# Recognition of a mycobacterial glycolipid-binding protein by a minibinder

The surface covered by the binder lies on a glycolipid-binding family protein from Mycobacterium kansasii. It comprises an exposed strand edge near the N-terminus, a neighbouring aromatic patch and the C-terminal stretch of the chain.

Target sequence: MAAATATNPAFGAYYDLQTDESGATKRFGLTVTLAERERQLAIARDEENMWLVTDHQGERRAAYNGALDVDLVFSPFFNALPIRRLGIHEKAESLALPMVYVNVPEMTVDAATVSYTSEGRLDAIKLRSPVADTSVTVDAEGFIVDYPGLAERI

Starting minibinder, 70 residues: MTDRERIRALNRRIVEVAVAAGAPDVITIRDKLPRDDGRAKGKLPFGPGPEDPAARAEIEALRRELYAVD

Computed backbone of the complex, before any changes:
């Protein structure tokens, strides 16, 4: 395991997510609770694939390199979005995907790349992101079953 | 109280317990998953939470309530 030399303040988070029929993200709402404050973030994609990001400091609109997915750090559910939409678990391929990448507890929203390399199997899907370089296991529907160092299904 | 208000209250309480116990890296994400999906729980490379067993137990109990909110 890489040494975690930085610590996070204790925090809690919850979100709401809406995807379109293809599984691409349409709306994402996030609330983060810290000891001294609570902040909210809203992200929406319009019909031109531009993203409106609204937070406590205002709002901005950007392309995020043509991303169709939001990726929330610490939540393996979000890895399933591109996996399911693109059938990554069903065929051998290597993809570098643009993401609307949300960091918590900071609530920054970055244009980032998350890469997936698959041999068409449910296990050993290689994942590289700003915070991880690992292999994950998914179920037949493409949802994460095991993400070493982060999550396991119980 | 609405489900969202309940979730926010539980998250606030978890953070309060963690802070009082001097425990950074108590990270709780209430994922909104379909009913009956197993949910991934965070196992992070961060520390094990508060050293105080009572604080750990309280946080675990609060998380169970949090995850049970419809």

The binder's first strand pairs with the target's Phe11 and Ala13, while its first helix lies over the target's Ala10 to Tyr14. Its later strands approach the target's Phe77, Leu150 and Ile154. All structures and outcomes here come from computation, and none has been measured.

## 1. Arg8Gln/Ala23Phe/Lys43Arg

The binder's Arg8 rests on the target's Tyr14 and forms a salt bridge with Glu38. Ala23 grazes the target's Ala10, and Lys43 its Gly149 and Leu150. Carrying these substitutions, the binder is predicted to be greatly impaired in binding relative to the running best, the starting design. No reliable complex emerges. Losing the salt bridge may contribute, but the three effects cannot be separated.

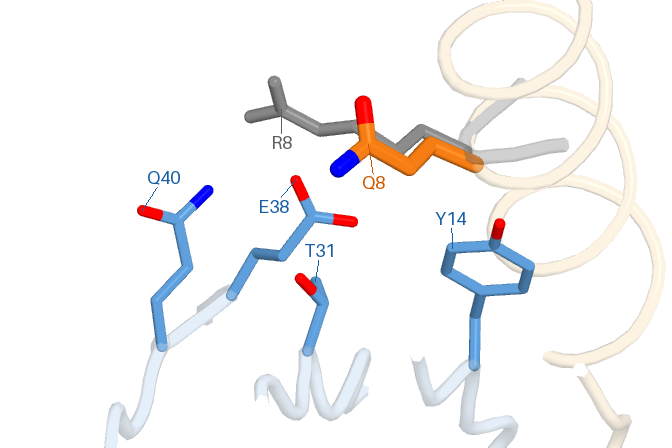
Arg8Gln near the target's Tyr14 and Glu38, with the old side chain gray, the new one orange and target residues blue. These views use one predicted model apiece and draw its polar contacts as dashes; a bond that most other predictions lack is treated as absent in the text.

## 2. Lys41His

Lys41, in the binder's third strand, leans on the target's Ile154. Histidine here appears inconsequential for predicted binding. It meets the target's Arg153 instead, perhaps trading one modest contact for another, and is not kept.

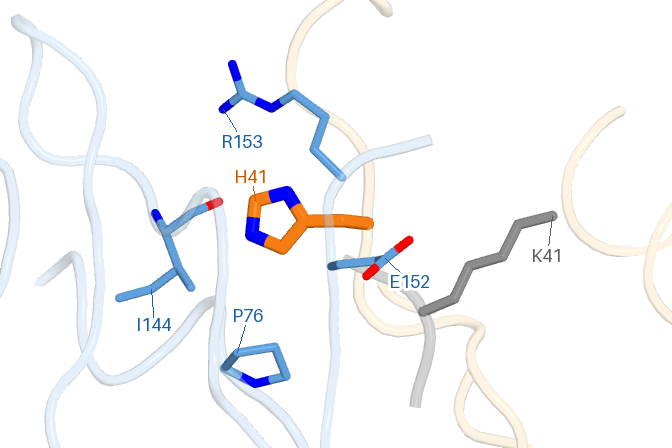
Lys41His near the target's Glu152 and Arg153, with the old binder laid onto the new pose.

## 3. Asn11Met/Ile29Glu/Asp37Ser

The binder's Asn11 lies against the target's Gly12 and Ile29 against its Phe74, while Asp37 has no lasting partner. According to the prediction, this trio makes the binder far worse at holding the target. Its placement becomes uncertain. A carboxylate beside an aromatic face is a plausible cause, though untested alone.

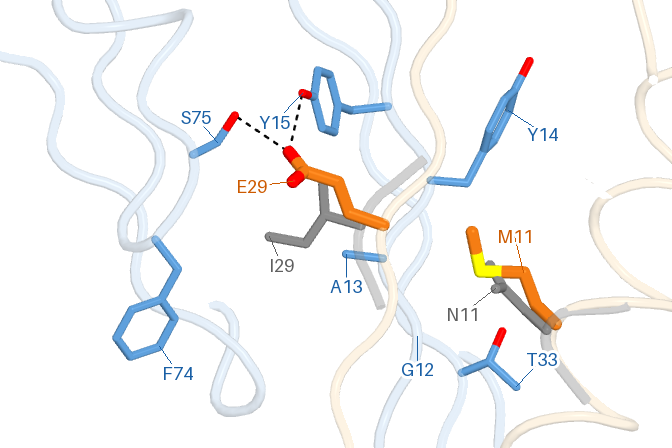
Ile29Glu and Asn11Met near the target's Gly12, Tyr15 and Phe74.

## 4. Val26Ala

Val26, in the binder's first strand, makes a backbone hydrogen bond with the target's Phe11. For binding to the target, alanine is predicted to be very harmful. The bond survives, so the contacts do not explain the loss. Valine's β-branched side chain may help hold the strand extended.

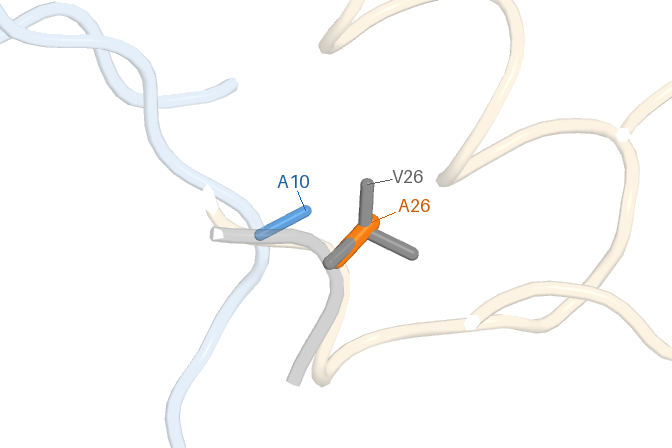
Val26Ala beside the target's Ala10.

## 5. Val26Met

The same valine, bonded to the target's Phe11, gives way to a longer side chain. With methionine, the binder's predicted binding is impaired relative to the running best, though less than with alanine. The backbone bond again persists. Greater bulk may partly replace valine without matching its preference for strands.

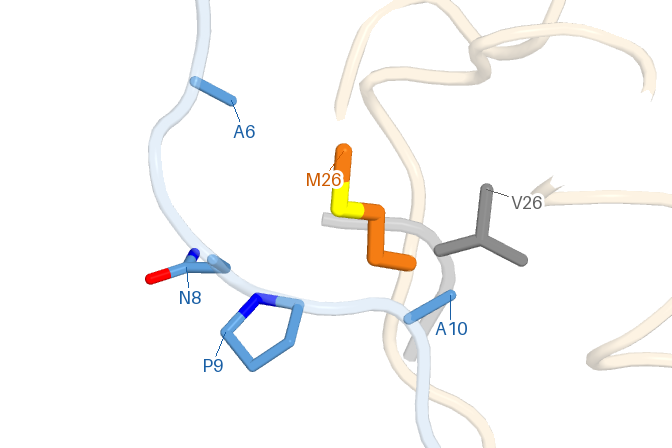
Val26Met near the target's Asn8, Pro9 and Ala10.

## 6. Val15Tyr/Val26Asn/Ile27Leu

The binder's helical Val15 nestles among the target's Ala10, Phe11, Leu34 and Ala35. Val26 pairs with the target's Phe11, and Ile27 touches its Phe11 and Phe74. The combination appears strongly detrimental to predicted binding. No dependable arrangement is found. Tyrosine may crowd the helix contact, and the strand loses two β-branched residues.

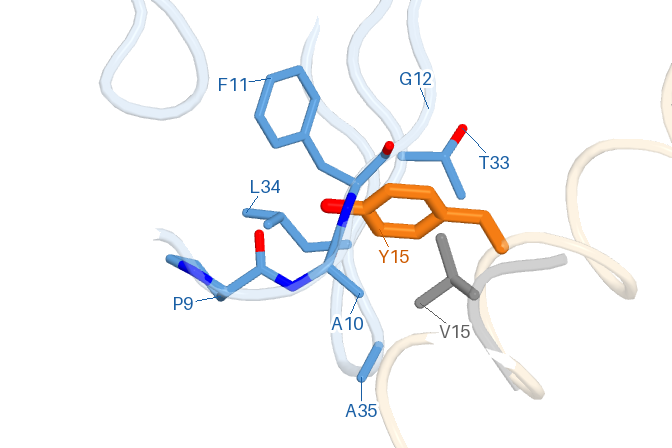
Val15Tyr near the target's Ala10, Leu34 and Ala35, with the variant laid onto the earlier pose.

## 7. Thr28Ile/Arg30Tyr/Leu33Val

The binder's Thr28 pairs with the target's Phe11 and Ala13. Arg30 bonds to the target's Ala13 backbone and lies on its Tyr14, while Leu33 meets its Phe77. The prediction has these substitutions making the binder worse at holding the target. All those contacts remain, and Val33 adds the target's Phe143, so the decline has no evident interfacial cause.

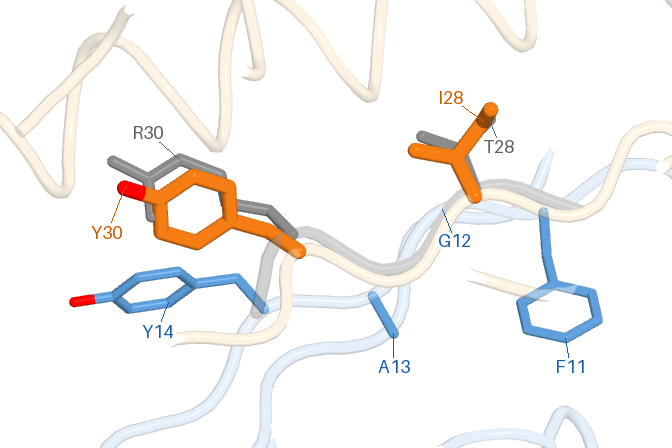
Thr28Ile and Arg30Tyr along the target's Phe11 to Tyr14.

## 8. Val15Ser

The binder's Val15 sits in the nonpolar patch around the target's Phe11 and Leu34. For binding, serine is predicted to be severely harmful. The model cannot settle on a complex, probably because a small polar side chain leaves this patch poorly covered.

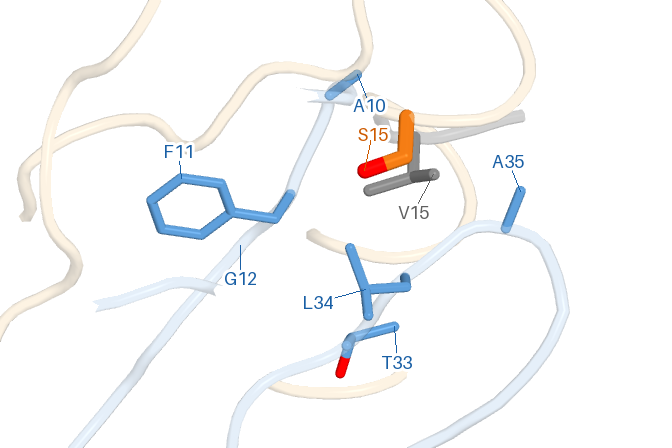
Val15Ser near the target's Phe11, Leu34 and Ala35, with the variant laid onto the earlier pose.

## 9. Ala23Met/Val26Tyr/Gly42Ile

The binder's Ala23 and Gly42 only brush the target's Ala10 and Leu150, respectively, and Val26 pairs with its Phe11. Carrying these substitutions, the binder is predicted to bind less well than the running best. The backbone bond remains, and Met23 and Ile42 make only glancing contacts. Replacing Val26 is a suspect, given the earlier single substitutions.

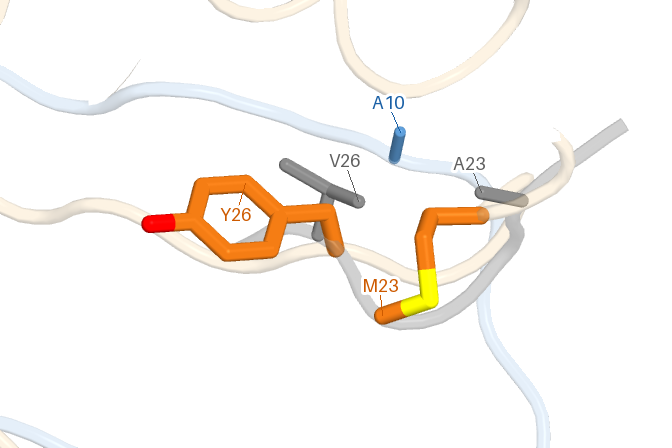
Val26Tyr and Ala23Met beside the target's Ala10.

## 10. Lys43Trp

Lys43, in the binder's third strand, skims the target's Gly149 and Leu150. Tryptophan appears beneficial to predicted binding, and this design becomes the running best. The indole settles among the target's Pro76, Phe77, Ile144 and Ala151 to Arg153, with a hydrogen bond to the Ile144 backbone. The binder's Leu44 now pairs with the target's Glu152, while Phe46 leaves its Phe74. The ring probably fills a hollow and anchors the strand in a new position.

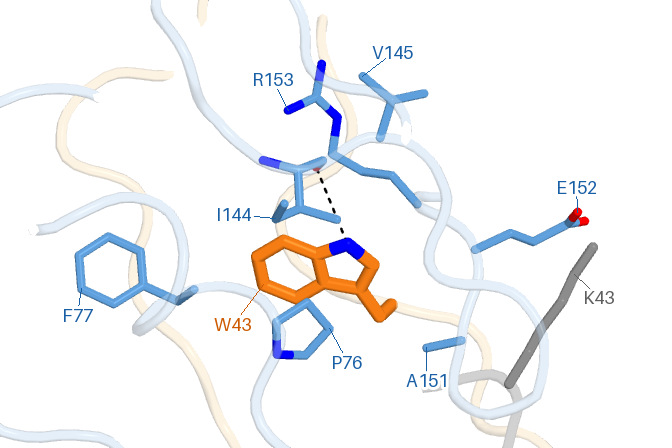
Lys43Trp among the target's Pro76, Phe77, Ile144 and Arg153, with the old binder laid onto the new pose.

## 11. Arg8Asp/Ile27Phe/Arg39Trp

The binder's Arg8 engages the target's Tyr14 and Glu38, and Ile27 its Phe11 and Phe74. Arg39 forms a salt bridge with the target's Asp139 but sits near its like-charged Arg153. According to the prediction, the set weakens the binder's hold. Phe27 keeps its aromatic partners and Trp39 finds the target's Phe77 and Phe143, but Asp8 now faces Glu38. Repulsion and lost salt bridges may outweigh the added packing.

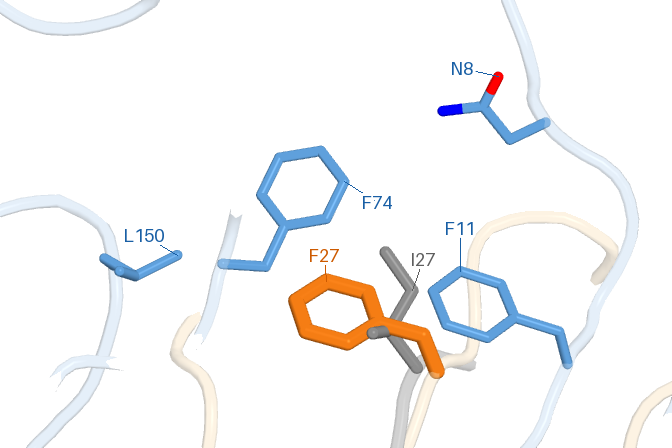
Ile27Phe near the target's Phe11, Phe74 and Leu150.

## 12. Asn11Leu/Leu44Arg/Phe46Leu

The binder's Asn11 touches the target's Gly12. Leu44 pairs with the target's Glu152 and touches its Ile154, while Phe46 pairs with its Leu150 and covers Gly149. For binding to the target, the combination is predicted to be beneficial, and it becomes the running best.

Both backbone pairings persist. Leu11 spreads across the target's Gly12 to Tyr14, Arg44 adds a salt bridge with its Glu152, and Leu46 extends to its Ala151 and Glu152. Wider nonpolar coverage and complementary charge could both help, but no substitution is isolated.

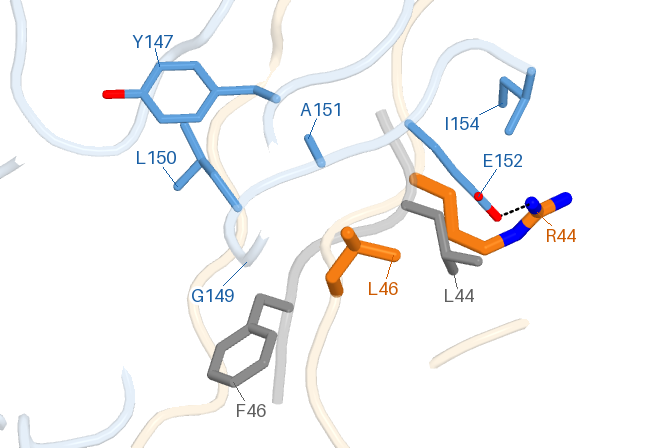
Phe46Leu and Leu44Arg along the target's Gly149 to Ile154.

## 13. Ile29Val

The binder's Ile29 contacts the target's Ala13, Tyr15, Leu72, Phe74 and Ser75. Carrying valine, the binder is predicted to be essentially unchanged in binding relative to the running best. Val29 no longer reaches Leu72 or Ser75, but a branched hydrophobe touching the remaining partners seems sufficient. Isoleucine stays.

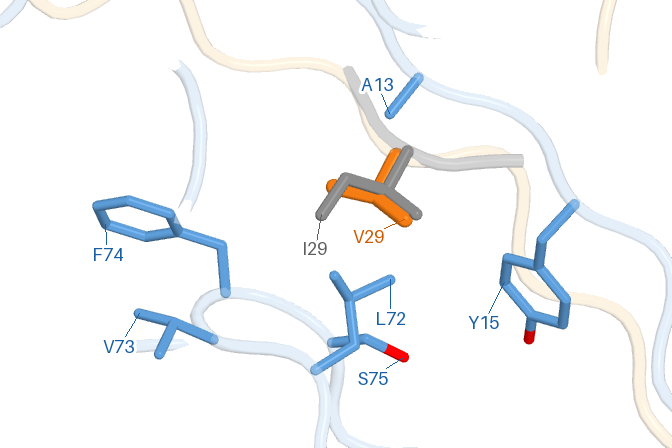
Ile29Val near the target's Ala13, Tyr15, Leu72 and Phe74.

## 14. Arg4Lys

Arg4, early in the binder's first helix, lies on the target's Tyr14 and forms a salt bridge with Asp16. Lysine appears to make little difference to predicted binding. It gives up the ring contact but keeps the salt bridge, suggesting that either cation serves. Arginine is retained.

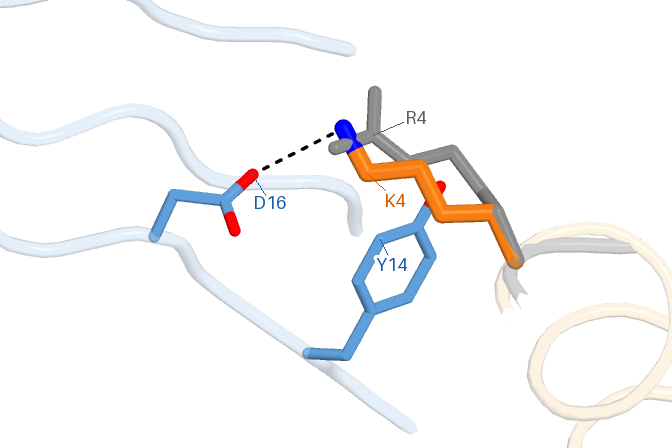
Arg4Lys beside the target's Tyr14 and Asp16.

## 15. Arg8Tyr/Val15Met/Trp43Val

The binder's Arg8 meets the target's Tyr14 and Glu38, Val15 its Ala10, Phe11 and Ala35, and Trp43 the hollow beside its Phe77. According to the prediction, these substitutions make the binder much worse at holding the target. Tyr8 forms no salt bridge, Met15 loses the target's Phe11, and Val43 merely grazes its Leu150. The emptied hollow probably matters, though all three may contribute.

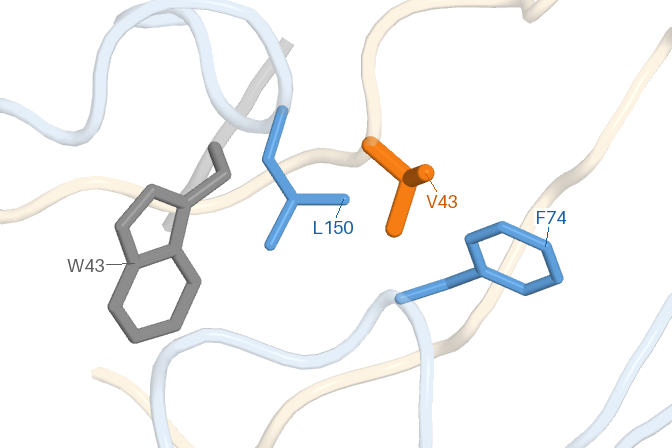
Trp43Val near the target's Phe74 and Leu150, with the old binder laid onto the new pose.

## 16. Leu11Met

The binder's Leu11 covers the target's Gly12 to Tyr14. For binding, methionine is predicted to be inconsequential. It keeps those contacts and reaches the target's Thr33, while the binder's Arg4 and Arg8 slip off Tyr14. Gains and losses may balance, and leucine stays.

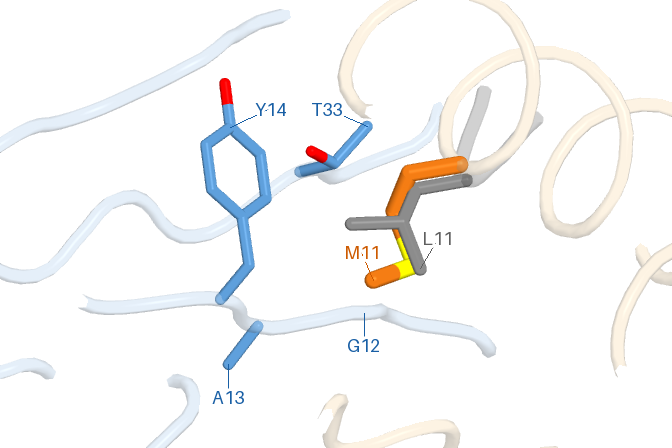
Leu11Met over the target's Gly12 to Tyr14 and Thr33.

## 17. Gly42Val

The binder's Gly42 now makes a backbone hydrogen bond with the target's Ile154. Carrying valine, the binder is predicted to be improved in binding, and it replaces the running best. Val42 keeps the bond and adds side-chain contact with Ile154, while the binder's Lys41 gains a salt bridge with the target's Asp139. Valine probably also steadies the strand. The similar Gly42Ile belonged to a poorer design, but with other substitutions and before this pairing existed.

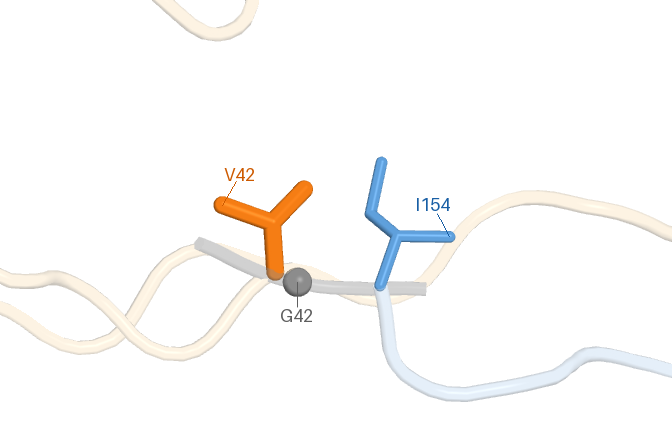
Gly42Val beside the target's Ile154.

## 18. Leu46Gly

The binder's Leu46 lies along the target's Gly149 to Glu152 and pairs with the Leu150 backbone. Glycine appears detrimental to predicted binding. The hydrogen bond remains but the packing vanishes, suggesting that this loop position needs a side chain as well. Leucine is kept.

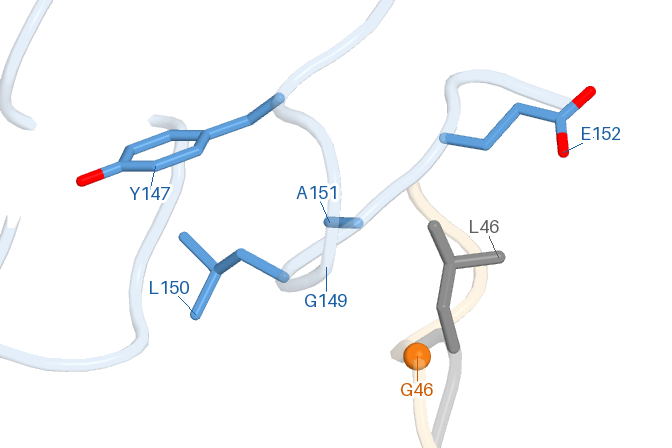
Leu46Gly beside the target's Gly149 to Glu152.

## What the target favors

The best design overall is design 17, which differs from the start by Asn11Leu/Gly42Val/Lys43Trp/Leu44Arg/Phe46Leu. It is predicted to bind far better, with a confidently modelled interface.

Final sequence: MTDRERIRALLRRIVEVAVAAGAPDVITIRDKLPRDDGRAKVWRPLGPGPEDPAARAEIEALRRELYAVD

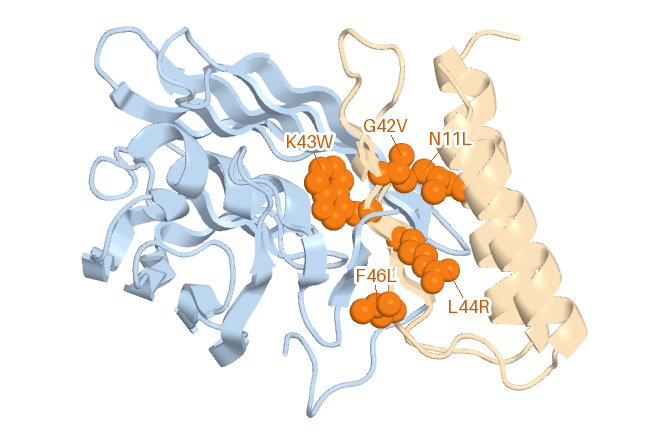
The final complex, with the target pale blue, the binder pale orange and side chains that differ from the start as orange spheres.

The predictions favor a binder that pairs backbones with both ends of the target. Against the target's Phe11 to Ala13, they favor valine at binder position 26 and a branched hydrophobe at 29. On the helix, they favor valine at 15 and accept leucine or methionine at 11. Cations at 4 and 8 complement the target's Asp16 and Glu38, although position 8 was never varied alone.

At the target's C-terminus, the predictions favor tryptophan at binder position 43 for the hollow beside Phe77, valine at 42 against Ile154, and a nonpolar side chain at 46. Arginine at 44 suits the target's Glu152, though its separate contribution is unknown.

The predictions disfavor replacing the binder's Val26, making position 15 small and polar, and stripping the side chain from 46. With less certainty, they also argue against acidic residues at 8 or 29 and a small residue at 43.